Student: The target is ClpC1, the ATP-binding subunit of the actinomycete Clp protease, with this sequence: MFERFTRDAREAVVGAQQVARETRSATIDTRHLLVSLVDGGGPVPDMLRSAGLRPDDVSARARRSLTSGEPLDADALAAVGVDLAEVRRQTDQVFGAGALDRAGRRPSRRGGHVPFARDAKKALELALREAVRLHDKGIGTRHLLLGLLRADSPGGRVLETALHDAGTDVPALRAAVERPDAA

The starting minibinder, 69 residues long, is: SERERLEAEFARLIARIGEILNRGLSDADFDELYALLYQIVQVGRRYAATFPGRDPEEVYDRLRDQFYD

Modelled complex:
Amino acid sequence: MFERFTRDAREAVVGAQQVARETRSATIDTRHLLVSLVDGGGPVPDMLRSAGLRPDDVSARARRSLTSGEPLDADALAAVGVDLAEVRRQTDQVFGAGALDRAGRRPSRRGGHVPFARDAKKALELALREAVRLHDKGIGTRHLLLGLLRADSPGGRVLETALHDAGTDVPALRAAVERPDAA
Amino acid sequence: SERERLEAEFARLIARIGEILNRGLSDADFDELYALLYQIVQVGRRYAATFPGRDPEEVYDRLRDQFYD
Repeated sequence: MFERFTRDAREAVVGAQQVARETRSATIDTRHLLVSLVDGGGPVPDMLRSAGLRPDDVSARARRSLTSGEPLDADALAAVGVDLAEVRRQTDQVFGAGALDRAGRRPSRRGGHVPFARDAKKALELALREAVRLHDKGIGTRHLLLGLLRADSPGGRVLETALHDAGTDVPALRAAVERPDAA
Repeated sequence: SERERLEAEFARLIARIGEILNRGLSDADFDELYALLYQIVQVGRRYAATFPGRDPEEVYDRLRDQFYD
């Protein structure tokens, strides 16, 4: 009853650490939180469906973003005679699509302790602000989702792109998340 | 000054939030995290209020950038 973080919200925050390990990320950002929210047992998958999204597509988009690494600079490579498109094609042929992008993402040497990035901490603060604004008694997974949307964050941008591709928008998702029966 | 006092409090709260998040995140840790988040929201509101005529969200974000990075 007086859950300050709901059980599902606690599991989502803890689960973001595991997502970062799986993706060999240097920090935990809102993309890891988004994967954890979508793959978890709370109401977020149903909210995404209500907004016209497929939860497995959203999770896959976030994971691809996490494994793509820093963009290779095609102009700088061309200046030294490297054809990035040809390198990518050859690498993809041998190791599968996106392999070159994954090779650019390296596990953090910071060991098994992966810190939360600024946007993830901001999303947690904004989740509390959302819970207060909605007159809710604690932070649930819907508030974590609203927080990452407000945080101007990588996870929010993944959602925005997924919404755009599905022919809808952030206001429609907010409406689905804020409905009284969405709790 | 009031702003300087609130900035110091914000820095302290951010540091503590980071410490909690870098632990095993027990149920007790989540209770403390909630209390810290509540306090940081209140400090941010008070800080933003010292800048009349400014967008409170922009002021709060600027404060956060100052102490997170």

Where do they meet?

Tutor: Every structure and binding effect here is computed, not measured. The binder's second helix lays Phe30, Tyr34 and Leu37 across a nonpolar target surface that includes Phe5, Val13, Leu124 and Leu128. Charges lie on either side: binder Asp27 and Asp31 pair with target Arg10, while the third helix faces target Arg118, Glu125, Arg129 and Arg150.

Student: Take each binder replacement against the incumbent, the best design so far. Would you keep Tyr34Leu or drop it?

Tutor: Drop it; predicted binding suffers badly. The tyrosine, in the second helix, spans target Arg4, Phe5, Leu128 and Ile139. With leucine the binder settles differently, and position 34 meets target Leu72 and Ala103 instead. The broad ring probably anchors the original arrangement.

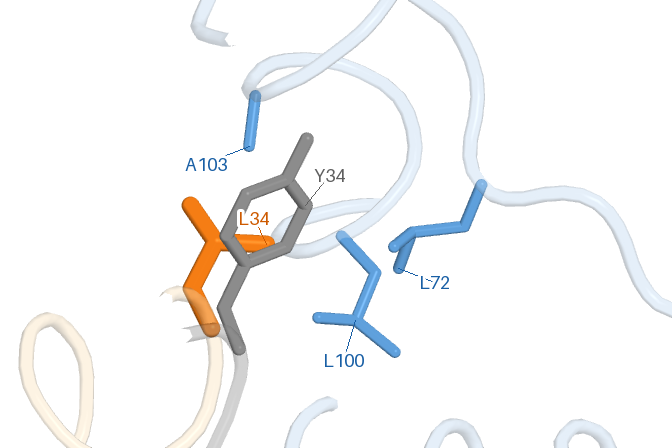
Tyr34Leu near target Leu72, Leu100 and Ala103, with the old binder overlaid on the new pose, the old side chain gray, the new one orange and target residues blue. Only one of the repeated predictions is pictured each time, with dashes for its possible hydrogen bonds; the text counts only contacts that most of the models share.

Student: What verdict would you give Gly18Tyr?

Tutor: Unfavourable; modelled binding falls sharply. This first-helix glycine only grazes target Lys121, and with tyrosine the binder cannot be placed reliably. There may be no room for a large ring here.

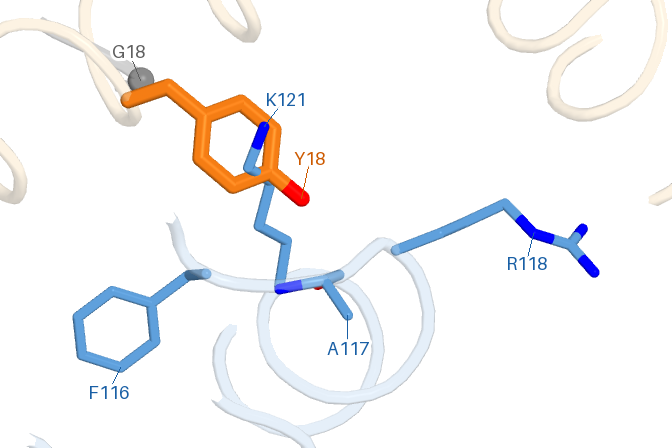
Gly18Tyr overlaid on the earlier pose, beside target Phe116, Ala117, Arg118 and Lys121.

Student: Tell me whether Ile40Met affects binding.

Tutor: It seems to: predicted binding improves, and Met40 joins the incumbent. Both side chains rest against target Glu125 from the second helix. Elsewhere, binder Asp61 gains a salt bridge to target Arg129, while binder Tyr68 loses its hydrogen bond to Glu125. Flexible, unbranched methionine may let its neighbours settle better, but its own contact doesn't explain the gain.

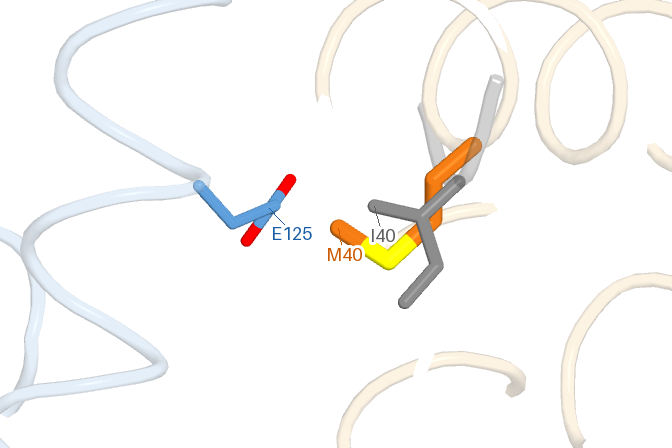
Ile40Met beside target Glu125.

Student: Is Phe30Leu an upgrade over the incumbent?

Tutor: No, it's a large predicted downgrade. Early in the second helix, the phenylalanine nestles among target Phe5, Arg10, Val13 and Val14. Leucine yields no dependable arrangement. It is nonpolar too, so this patch probably needs the ring's size and flat shape.

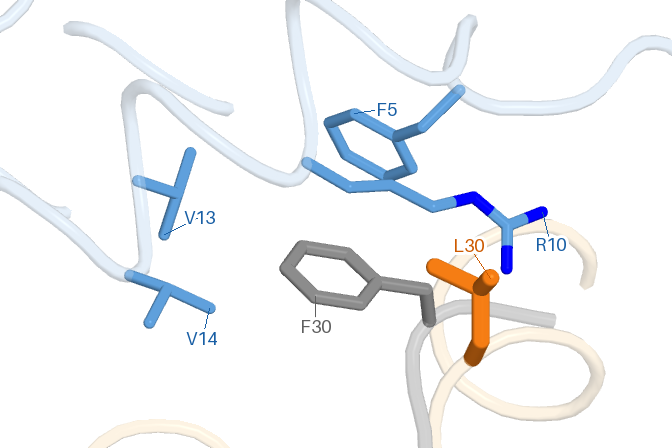
Phe30Leu overlaid on the earlier pose, with target Phe5, Arg10, Val13 and Val14.

Student: Is binding better after Leu33Val, or not?

Tutor: Not better; it's predicted to be about unchanged, so Leu33 stays. Either residue reaches target Phe5 from the second helix, suggesting that a shorter nonpolar side chain suffices. Binder Leu37 loses touch with Phe5, and binder Asn22 loses its backbone hydrogen bond to target His113, without evident cost.

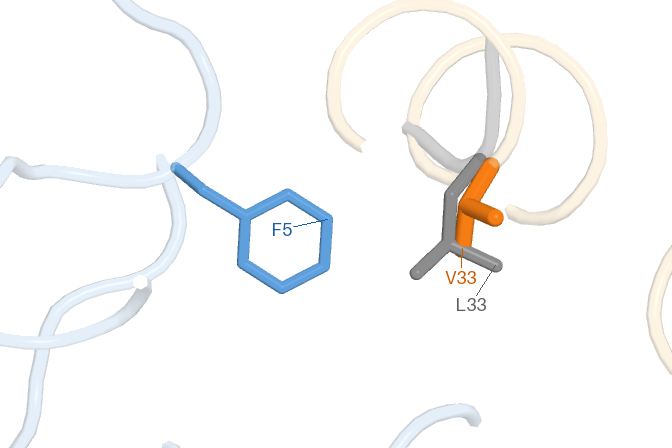
Leu33Val beside target Phe5.

Student: Would you keep Leu37Met or drop it?

Tutor: Either way; computed binding hardly shifts, and the incumbent retains leucine. Midway along the second helix, it touches target Phe5, Leu124, Glu125 and Leu128. Methionine gives up Glu125, and binder Asn22's bond goes again, but the nonpolar partners remain, which is probably what matters.

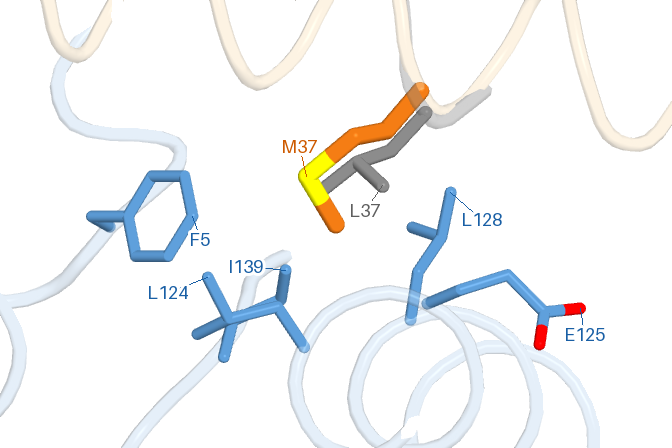
Leu37Met among target Phe5, Leu124, Glu125, Leu128 and Ile139.

Student: What's your verdict on Leu21Ala?

Tutor: Neutral; predicted binding is about flat, so Leu21 remains. This first-helix leucine lies against target Phe116 and Leu124, and its backbone hydrogen-bonds to His113. Alanine merely brushes Phe116. However, binder Asn22 gains a hydrogen bond to the Phe116 backbone and binder Asp31 meets target Arg4, which may compensate.

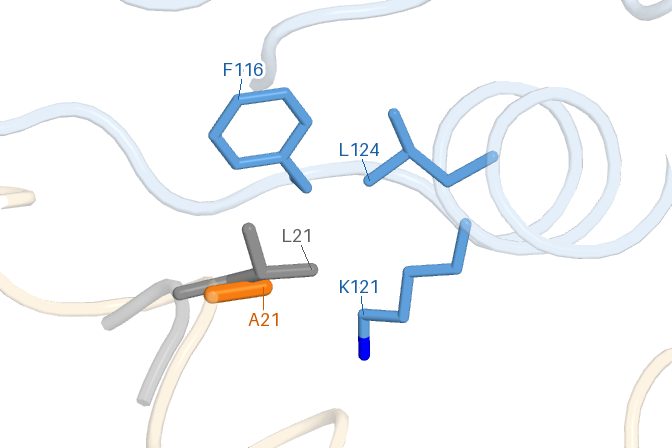
Leu21Ala near target Phe116, Lys121 and Leu124.

Student: Tell me whether Leu21Phe makes a difference.

Tutor: It doesn't appear to in the predictions, and the incumbent stands. The ring preserves leucine's contacts and adds target Lys121. Meanwhile binder Leu37 loses target Phe5 and Leu124, and binder Asn22 loses its bond to His113, so gains and losses may cancel.

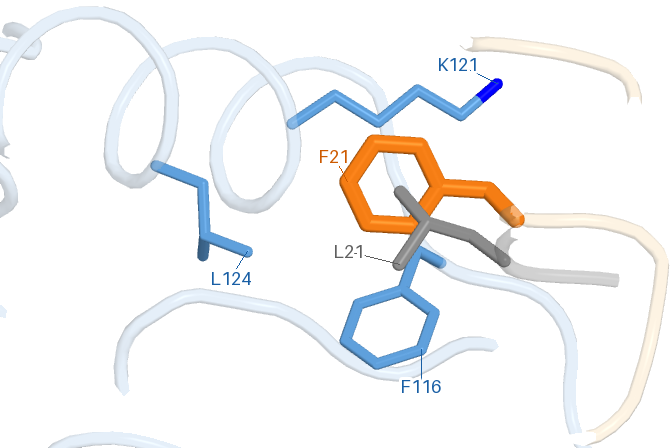
Leu21Phe near target Phe116, Lys121 and Leu124.

Student: Is Asn22Met an upgrade?

Tutor: No, it's a severe downgrade in modelled binding. Asn22, in the first helix, hydrogen-bonds through its backbone to target His113, whereas the methionine variant finds no convincing placement. That bond doesn't explain the result, since earlier rounds lose it harmlessly.

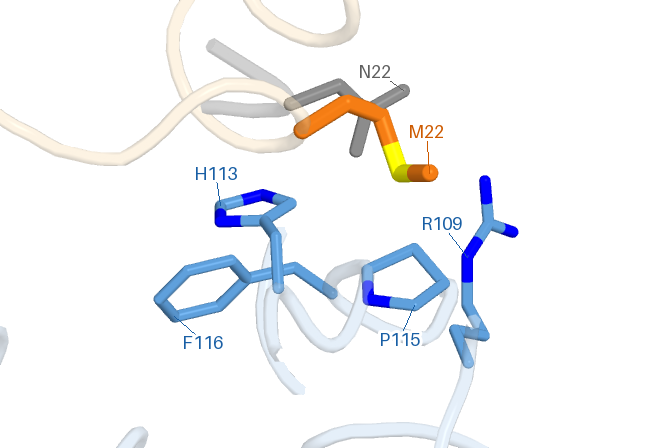
Asn22Met overlaid on the earlier pose, near target Arg109, His113, Pro115 and Phe116.

Student: Is binding better after Leu36Thr, or not?

Tutor: Better, yes, by prediction, so the incumbent now carries Thr36 with Met40. Neither leucine nor threonine makes lasting contact with the target from this second-helix position. The contacts offer no explanation, and the effect may be indirect.

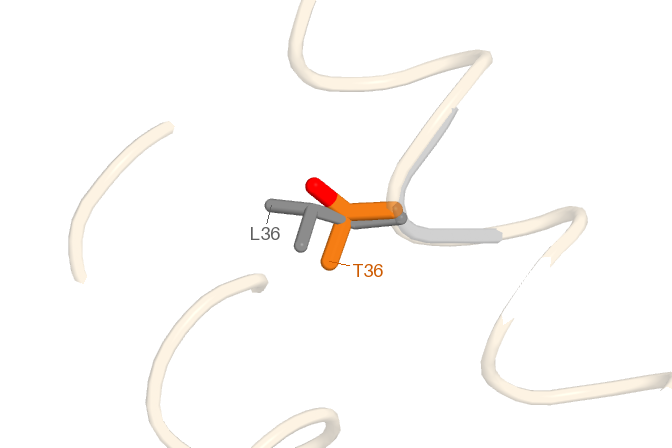
Leu36Thr, with no target residue close enough to draw.

Student: Would you keep Glu57Lys or drop it?

Tutor: Drop it; binding is expected to suffer. The glutamate, in the third helix, forms salt bridges with target Arg129 and Arg150. Lysine removes them and puts a positive charge near Arg150, presumably trading attraction for repulsion.

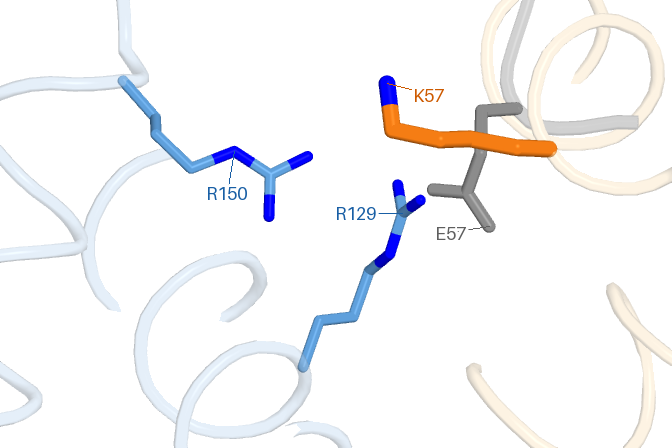
Glu57Lys beside target Arg129 and Arg150.

Student: What verdict would you give Glu57Met?

Tutor: Unfavourable; computed binding goes down. Methionine only skims the target arginines that glutamate pairs with. Since an uncharged residue also does worse, avoiding repulsion seems insufficient: the negative charge itself probably contributes.

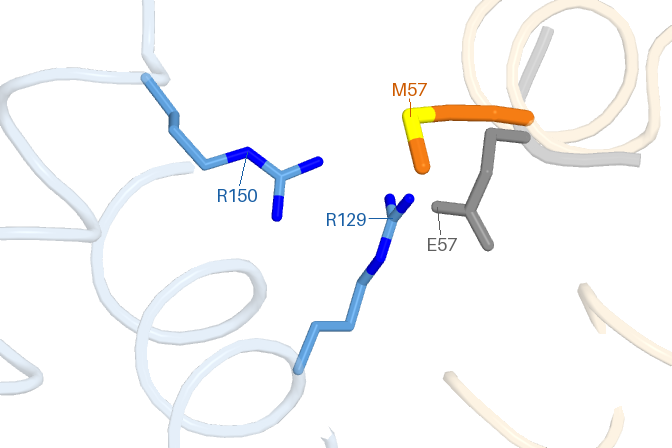
Glu57Met beside target Arg129 and Arg150.

Student: Tell me whether Leu21Tyr affects binding.

Tutor: It seems to: predicted binding weakens greatly, so leucine stays. Tyrosine keeps target Phe116 and Leu124 and adds Lys121, much as phenylalanine does. With alanine and phenylalanine both tolerated, though before Thr36 enters, the suspect is the hydroxyl. Burying a polar group without a hydrogen-bond partner is costly, but the contacts alone don't establish that cause.

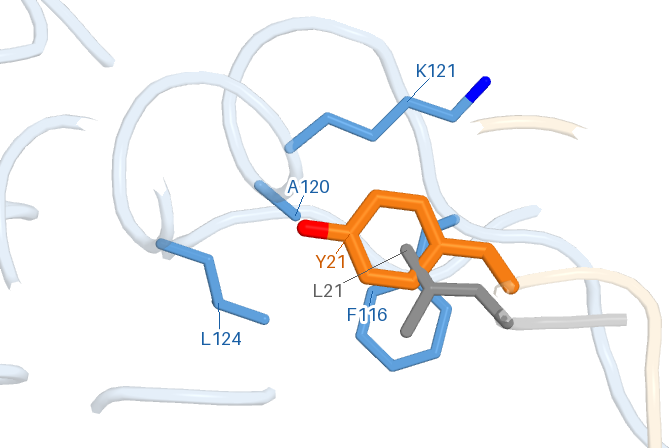
Leu21Tyr near target Phe116, Ala120, Lys121 and Leu124.

Student: Is Arg45Phe an upgrade over the incumbent?

Tutor: Yes, it's a predicted upgrade, and it carries forward. The second-helix arginine holds a positive charge close to target Arg129. Phenylalanine leans against that residue instead, and binder Tyr68 picks up contact with target Lys121. The likely benefit is relief from repulsion, plus a flat ring that suits arginine's side chain.

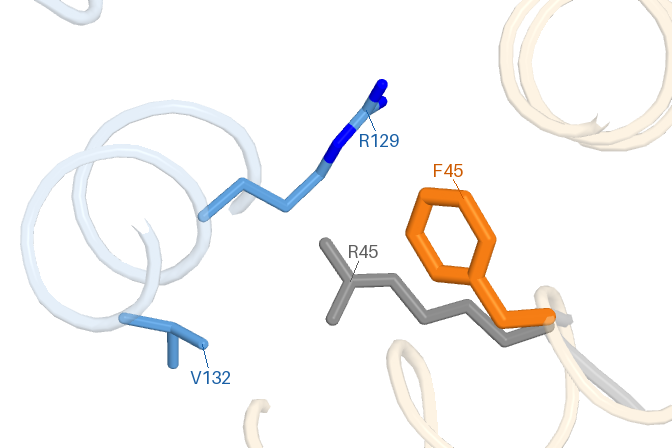
Arg45Phe beside target Arg129 and Val132.

Student: Is binding better after Tyr38Met, or not?

Tutor: Not better; modelled binding is much the same, so Tyr38 stays. Both residues meet target Leu128 from the second helix, and binder Leu25 gains contact with target Val14. Nonpolar contact seems sufficient here, with or without a ring.

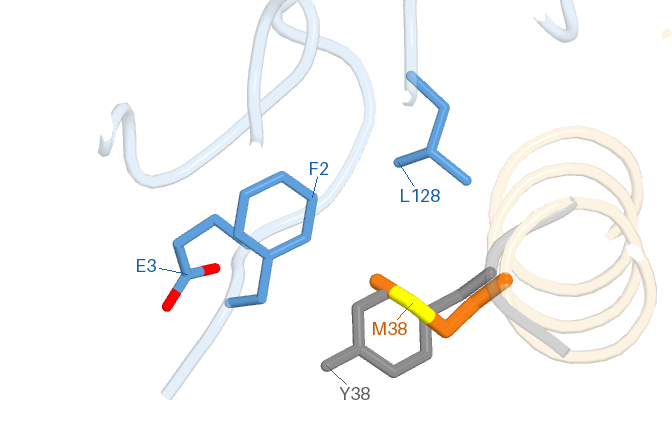
Tyr38Met near target Phe2, Glu3 and Leu128.

Student: Which design comes out best overall?

Tutor: The one combining Leu36Thr, Ile40Met and Arg45Phe. It has a confidently modelled interface and is predicted to bind far better than the start.

Its sequence is: SERERLEAEFARLIARIGEILNRGLSDADFDELYATLYQMVQVGFRYAATFPGRDPEEVYDRLRDQFYD

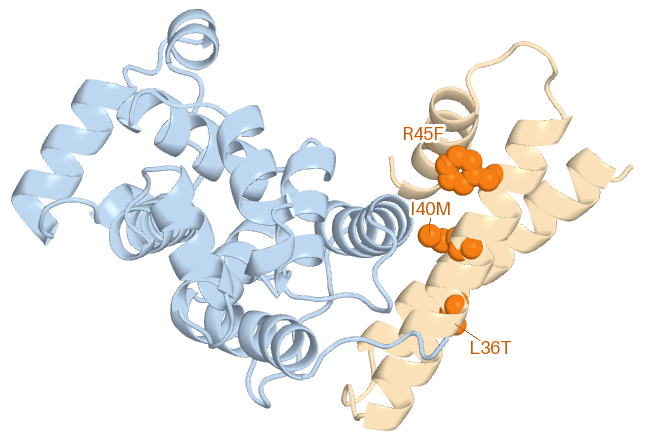
The whole final complex, with the target pale blue, the binder pale orange and the side chains changed by Leu36Thr, Ile40Met and Arg45Phe as orange spheres.

Student: So what does this target want from a binder?

Tutor: The predictions favour aromatic anchors at binder positions 30 and 34, over the target surface around Phe5; leucine serves poorly at either. Nearby nonpolar positions are more forgiving, accepting valine at 33 and methionine at 37 or 38. Around target Arg129 and Arg150, they favour an acid at binder 57 and phenylalanine at 45, with positive charge avoided at both. They also prefer methionine at 40, against target Glu125, and threonine at 36, for less clear reasons. In the binder's first helix, they favour keeping Gly18 and Asn22 and allow alanine, leucine or phenylalanine at 21, while arguing against methionine at 22 and tyrosine at 18 or 21.